# Side-chain swaps in a minibinder against a Dactylosporangium response regulator

Target sequence: MNILTLPQRSASDLDHVTVLLVADGGRLMDLTRYLPQDWTVLRRTTPEPLVRDPDIVVLDDPGPRAVTAACLRHPASAIVVVLSPYSDHQEVVDVLEAGADACVRSNTTAVVAAHVEACRRRQAA

Starting binder sequence: SELEEQMEEIREAVEEAIEELVEDEELRELFLTNLDQIQDTFEELIRDSPEIAEKYIKKQRIFLKAVENR

The target is a response regulator transcription factor from Dactylosporangium, or possibly one domain of it. Its site includes two helical stretches, His89 to Glu97 and Ala110 to Arg122, along with Arg105 on a strand and several loop residues. The 70-residue binder faces this surface with its second and third helices.

All structures and effects on binding here are computed estimates, untested by experiment. Each trial alters the working design, meaning the best design so far, and is judged against it.

## Trial 1: E44H

Problem: What follows when Glu44, in the binder's second helix, becomes histidine?

Solution: The swap is predicted to be tolerated, with about no change, and is not kept. Histidine still rests against target His89 but gives up the salt bridge to target Arg105. Binder Asp40 gains a salt bridge to that arginine and binder Gln37 a hydrogen bond, which may compensate.

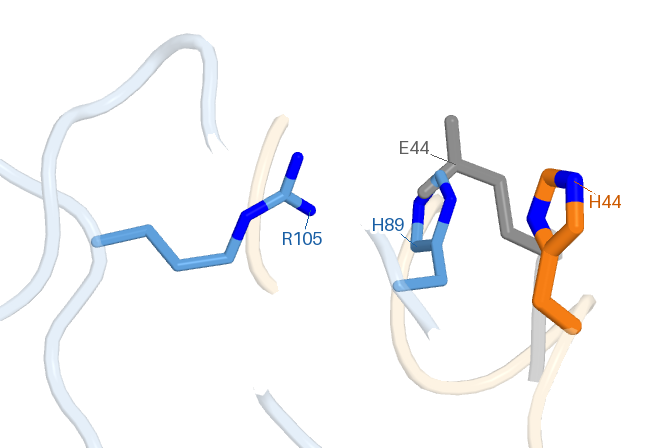
E44H beside target His89 and Arg105, with the old side chain in gray, the new one in orange and target residues in blue. The close-ups each come from a single predicted structure, whose polar contacts are dashed; only those that persist from model to model count as bonds in the text.

## Trial 2: I52Y and F63L

Problem: How does the binder fare with tyrosine at 52 and leucine at 63, both in its third helix?

Solution: The pair is predicted to be damaging. In the working design, Ile52 lies against target Val93 and Glu97, and Phe63 against target Ala114 and His115. The variant cannot be placed reliably, so its contacts are unknown, and this trial alone cannot divide the blame.

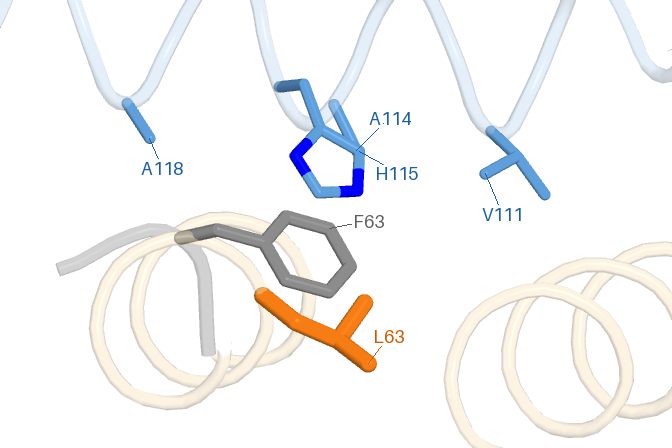
F63L, overlaid on the earlier pose, near target Val111, Ala114, His115 and Ala118.

## Trial 3: Q37H and D48M

Problem: What if Gln37 and Asp48, in the binder's second helix, become histidine and methionine?

Solution: Together the swaps are predicted to be damaging. Gln37 hydrogen-bonds to the backbone of target Pro85, and Asp48 to target His89. Methionine cannot replace aspartate's bond, and histidine has a different reach from glutamine. Either could matter, but the variant's pose is uncertain.

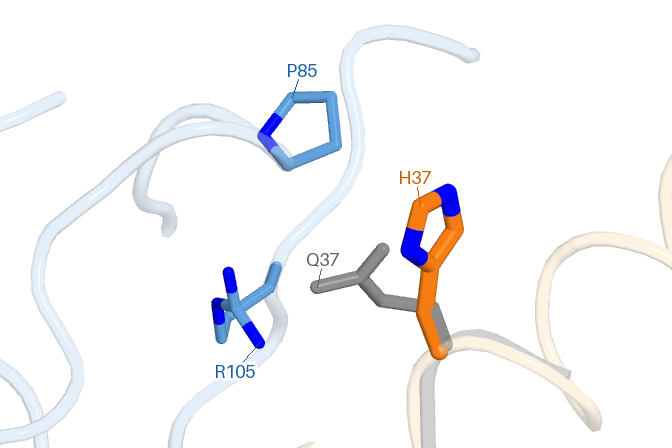
Q37H with target Pro85 and Arg105.

## Trial 4: I52N

Problem: What does asparagine do in place of binder Ile52?

Solution: It is predicted to be damaging, and no dependable pose emerges. A short polar side chain may lose isoleucine's packing against target Val93 and Glu97 without reaching a useful polar partner.

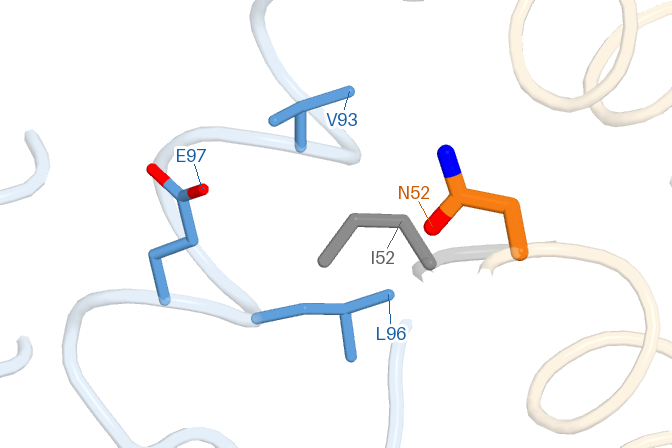
I52N, overlaid on the earlier pose, near target Val93, Leu96 and Glu97.

## Trial 5: L45V

Problem: Does it matter if Leu45, in the binder's second helix, becomes valine?

Solution: The swap is predicted to be severely damaging. Leucine sits against target His89 and Val92, while the variant has no trustworthy placement. Valine is shorter and branches next to the backbone, so it may both fall short of the target and weaken the helix.

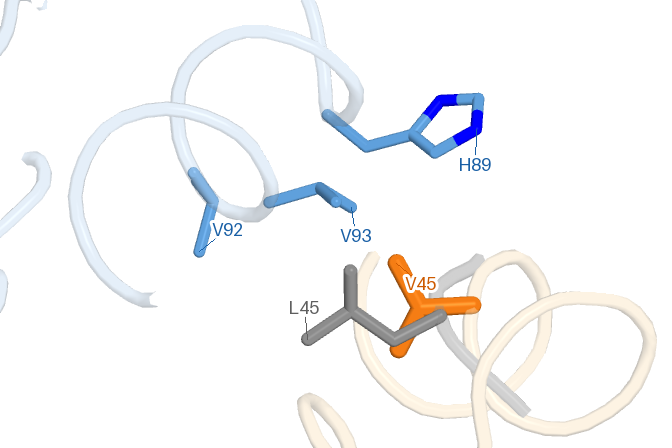
L45V, overlaid on the earlier pose, near target His89, Val92 and Val93.

## Trial 6: F63L

Problem: What is the effect of changing binder Phe63 to leucine on its own?

Solution: Alone, the swap is predicted to be damaging, so it could account for the result of trial 2. The new contacts are unresolved, but leucine probably covers target Ala114 and His115 less well than a broad aromatic ring does.

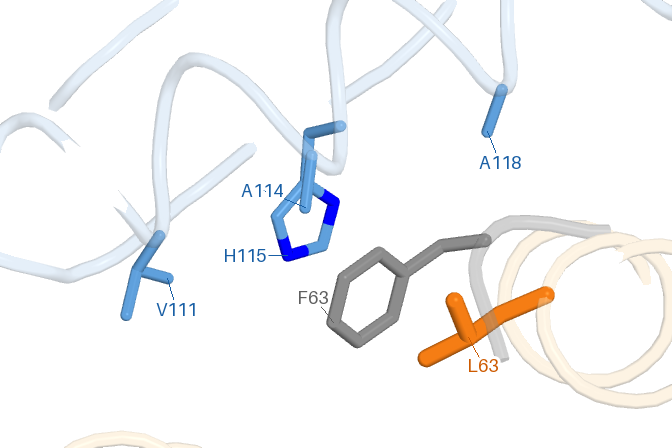
F63L alone, overlaid on the earlier pose, near target Val111, Ala114, His115 and Ala118.

## Trial 7: I62Y

Problem: What happens when Ile62, in the binder's third helix, becomes tyrosine?

Solution: This swap is predicted to be strongly advantageous and enters the working design. Isoleucine touches target Ala118 and Arg122; tyrosine keeps both and also reaches Arg121. An aromatic ring with a polar tip suits the long stems and flat charged ends of arginines, a plausible source of the gain. Nearby packing grows too, as binder Lys59, Ala66 and Arg70 meet target Arg122, Glu117 and Ala114, respectively.

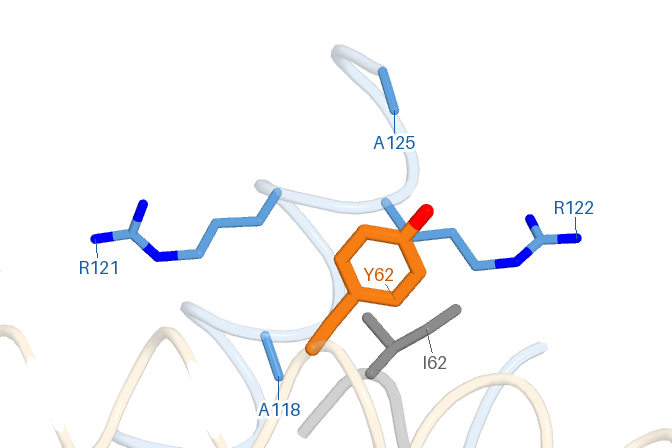
I62Y with target Ala118, Arg121, Arg122 and Ala125.

## Trial 8: I52H and N69Q

Problem: How do histidine at 52 and glutamine at 69, at opposite ends of the binder's third helix, affect the design?

Solution: They are predicted to be tolerated, making little difference, and are not carried forward. In the working design Ile52 touches target Val93, Leu96 and Glu97, and histidine keeps the latter two. Gln69 meets target Arg121 as asparagine does. Elsewhere, binder Leu45 trades target Val92 for Leu96, while binder Gln37 and Lys55 lose some contact. Position 52 apparently has alternatives to isoleucine.

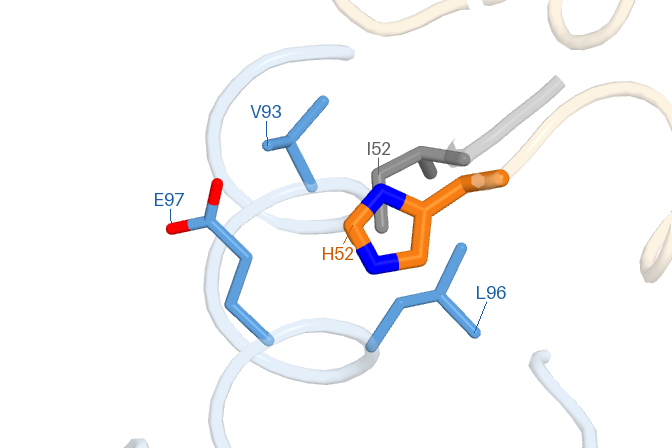
I52H with target Val93, Leu96 and Glu97.

## Trial 9: I38V and R70E

Problem: What comes of valine at 38 in the binder's second helix, paired with glutamate at its terminal position 70?

Solution: The combination is predicted to be severely damaging and leaves the pose in doubt. Ile38 only grazes target His115, whereas Arg70 forms a salt bridge with target Glu117, touches Ala114 and hydrogen-bonds to the backbone of target Tyr34. Repulsion between the new glutamate and Glu117 is a likely contributor, though neither swap is tested alone.

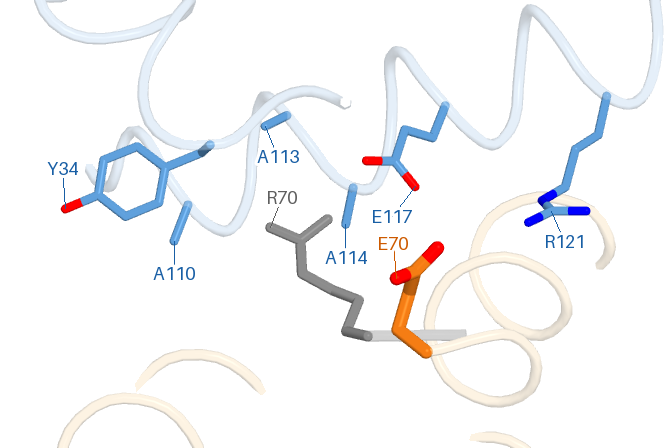
R70E, overlaid on the earlier pose, near target Tyr34, Ala114, Glu117 and Arg121.

## Trial 10: A66K

Problem: How does lysine fare in place of Ala66, in the binder's third helix?

Solution: Lysine is predicted to be highly damaging. Alanine fits against target Ala114, Glu117 and Ala118. Lysine loses Ala114 but adds contact with target Arg121 and a salt bridge to Glu117. Meanwhile, binder Lys55 and Arg70 lose hydrogen bonds to the target backbone, and binder Ile52 leaves target Leu96. The extra bulk seems to disturb the wider fit by more than a salt bridge can repay.

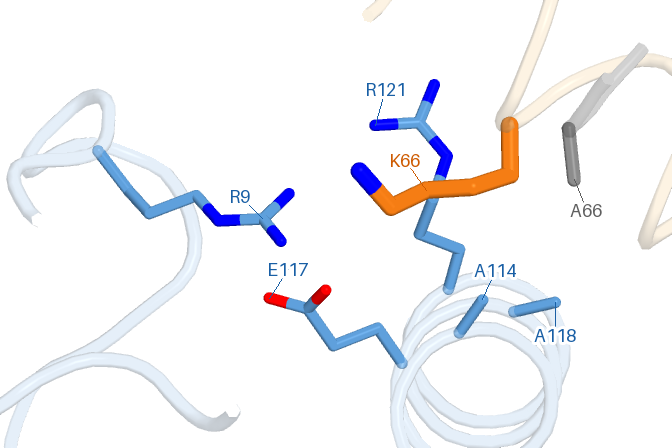
A66K with target Ala114, Glu117, Ala118 and Arg121.

## Trial 11: L30F

Problem: What if Leu30, in the binder's second helix, becomes phenylalanine?

Solution: The change is predicted to be severely damaging. Leucine leans on Thr108 in a target loop. A larger, rigid ring may not fit there, but without a reliable pose the contacts do not explain so large a loss.

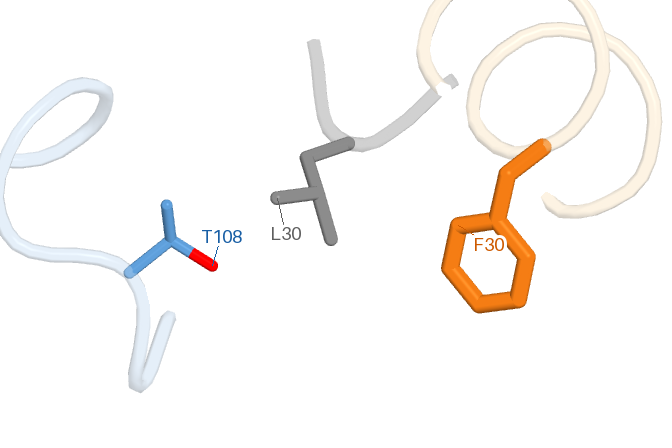
L30F, overlaid on the earlier pose, near target Thr108.

## Trial 12: F31M

Problem: What results from methionine in place of Phe31, in the binder's second helix?

Solution: This swap is predicted to be highly damaging. Phenylalanine presses against target Val111 and Ala114, which methionine only brushes. The binder shifts, and its Lys59, Tyr62 and Ala66 lose packing with target Ala102, Arg121 and Glu117, respectively. The ring therefore appears to help seat the third helix as well as its own.

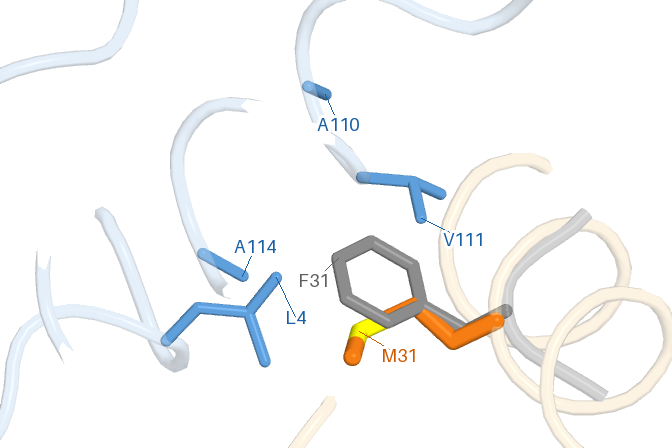
F31M with target Leu4, Ala110, Val111 and Ala114.

## Trial 13: Y62Q

Problem: How does glutamine compare with tyrosine at binder position 62?

Solution: Glutamine is predicted to be damaging. It retains target Arg122 but loses Ala118 and Arg121. The packing that binder Ala66 and Arg70 gain in trial 7 also disappears, although binder Gln37 picks up contact with target Pro85. This suggests that a polar tip cannot substitute for the ring's surface.

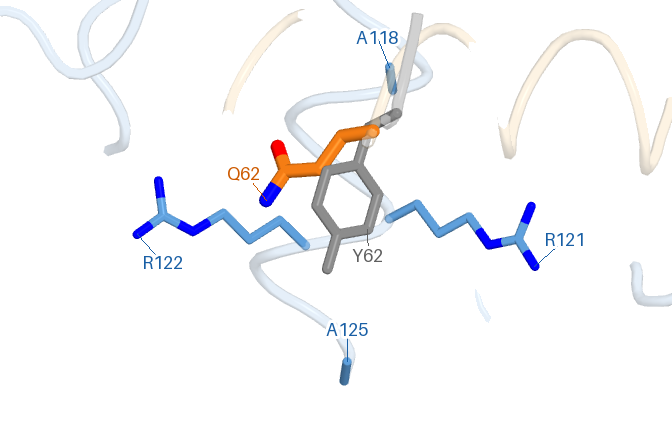
Y62Q with target Ala118, Arg121, Arg122 and Ala125.

## Trial 14: L30T and Y62N

Problem: What follows when binder Leu30 becomes threonine and Tyr62 becomes asparagine?

Solution: The two are predicted to be severely damaging, and the model cannot settle the binder's position. Both side chains become smaller and more polar, probably thinning the packing at target Thr108 and around target Ala118, Arg121 and Arg122. Their separate costs are unknown.

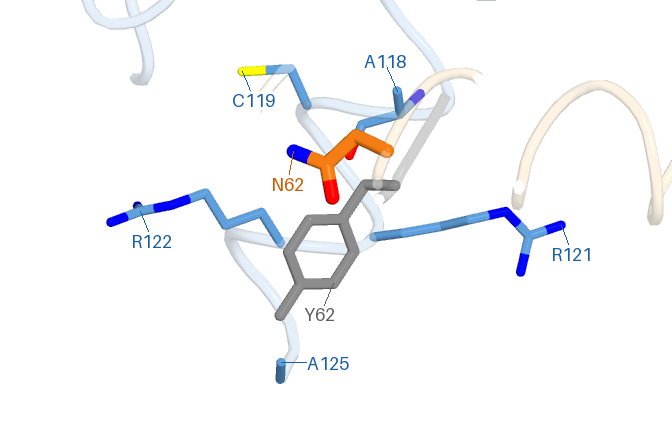
Y62N, overlaid on the earlier pose, near target Ala118, Arg121, Arg122 and Ala125.

## Trial 15: I52R and F63L

Problem: How does the binder respond to arginine at 52 combined with leucine at 63?

Solution: This pairing is predicted to be highly damaging, with no credible pose. Arginine could in principle pair with target Glu97, which Ile52 touches, but the ring against target Ala114 and His115 is gone. Since F63L is already unfavorable alone, the result says little about arginine itself.

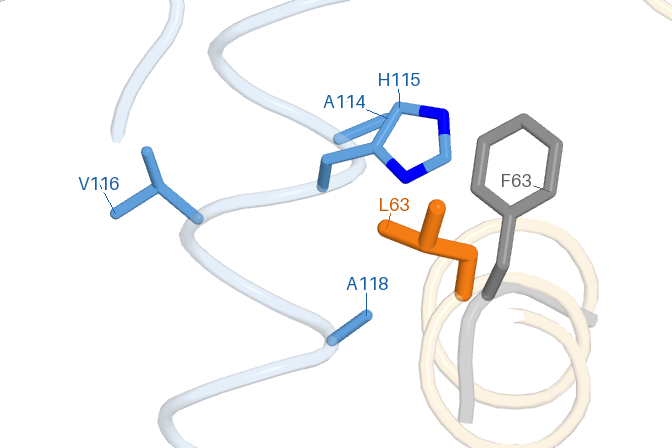
F63L, overlaid on the earlier pose, near target Ala114, His115, Val116 and Ala118.

## Trial 16: F31I and L45K

Problem: What do isoleucine at 31 and lysine at 45 do in the binder's second helix?

Solution: Jointly they are predicted to be severely damaging. One removes the ring from target Val111 and Ala114, and the other puts a charge where leucine meets target Val92. The new arrangement is uncertain, and because both positions are sensitive to single swaps, either could contribute.

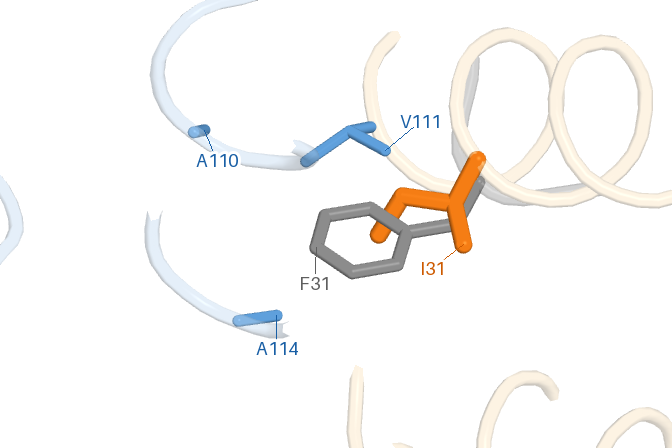
F31I, overlaid on the earlier pose, near target Ala110, Val111 and Ala114.

## Trial 17: D48K and I52K

Problem: What happens when binder Asp48 and Ile52, flanking the turn between the second and third helices, both become lysine?

Solution: The pair is predicted to be strongly advantageous and joins the working design. Position 48 moves its hydrogen bond from target His89 to Gln90. Position 52 exchanges packing against target Val93, Leu96 and Glu97 for a salt bridge with Glu97.

Binder Leu27, Gln37 and Ile38 gain contacts with target Ala110, Arg105 and His115, respectively, while binder Leu45 leaves target Val92 and binder Lys55 loses hydrogen bonds to the target backbone. Long, positive side chains plausibly suit this polar, acidic edge of the site, but the credit belongs to the pair, as neither swap is isolated.

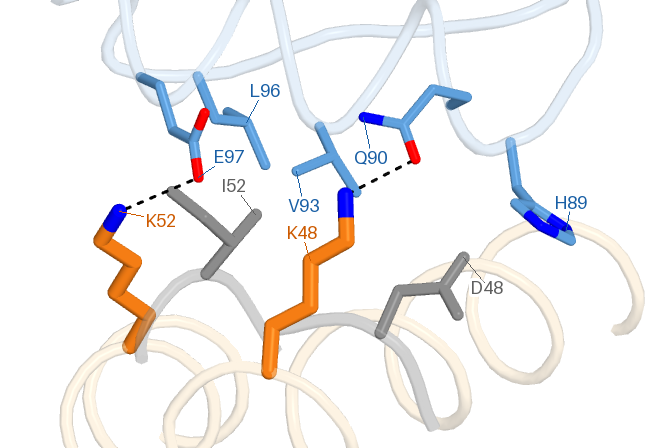
D48K and I52K with target His89, Gln90, Val93, Leu96 and Glu97.

## The design with D48K, I52K and I62Y

The best design overall carries these three swaps and is predicted to be far better than the start, with a confidently modeled interface.

Final binder sequence: SELEEQMEEIREAVEEAIEELVEDEELRELFLTNLDQIQDTFEELIRKSPEKAEKYIKKQRYFLKAVENR

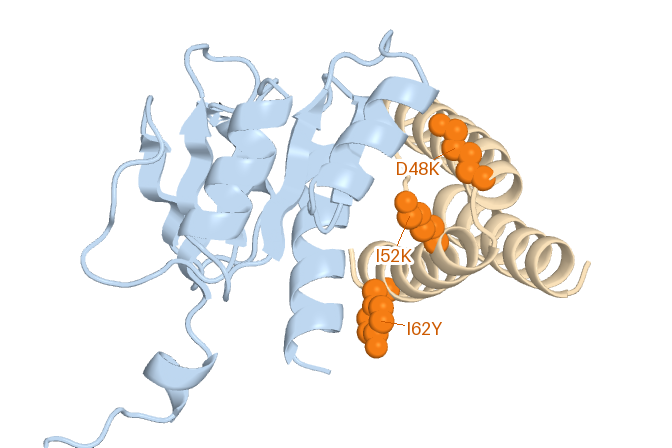
The whole final complex, with the target in pale blue, the binder in pale orange and side chains that differ from the start as orange spheres.

## What this target wants from a binder

The predictions favor aromatic rings along the target helix from Ala110 to Arg122. Binder Phe31 covers target Ala110, Val111 and Ala114, binder Phe63 covers Ala114 and His115, and binder Tyr62 spreads over Ala118, Arg121, Arg122 and Ala125. Around these rings, they favor a small alanine at binder position 66 and leucines at 30 and 45.

At the edges, the predictions favor positive side chains near the target's glutamates: binder Arg70 by Glu117, and binder Lys52 by Glu97 together with binder Lys48 by target Gln90. This evidence comes from paired swaps, so it is less specific. Binder positions 44 and 69 appear more forgiving of the replacements tried.

The predictions argue against removing any of the three rings, adding bulk at 30 or 66, shortening Leu45, placing asparagine at 52 and, probably, reversing the charge at 70. They favor a new salt bridge only where the rest of the binder stays well seated.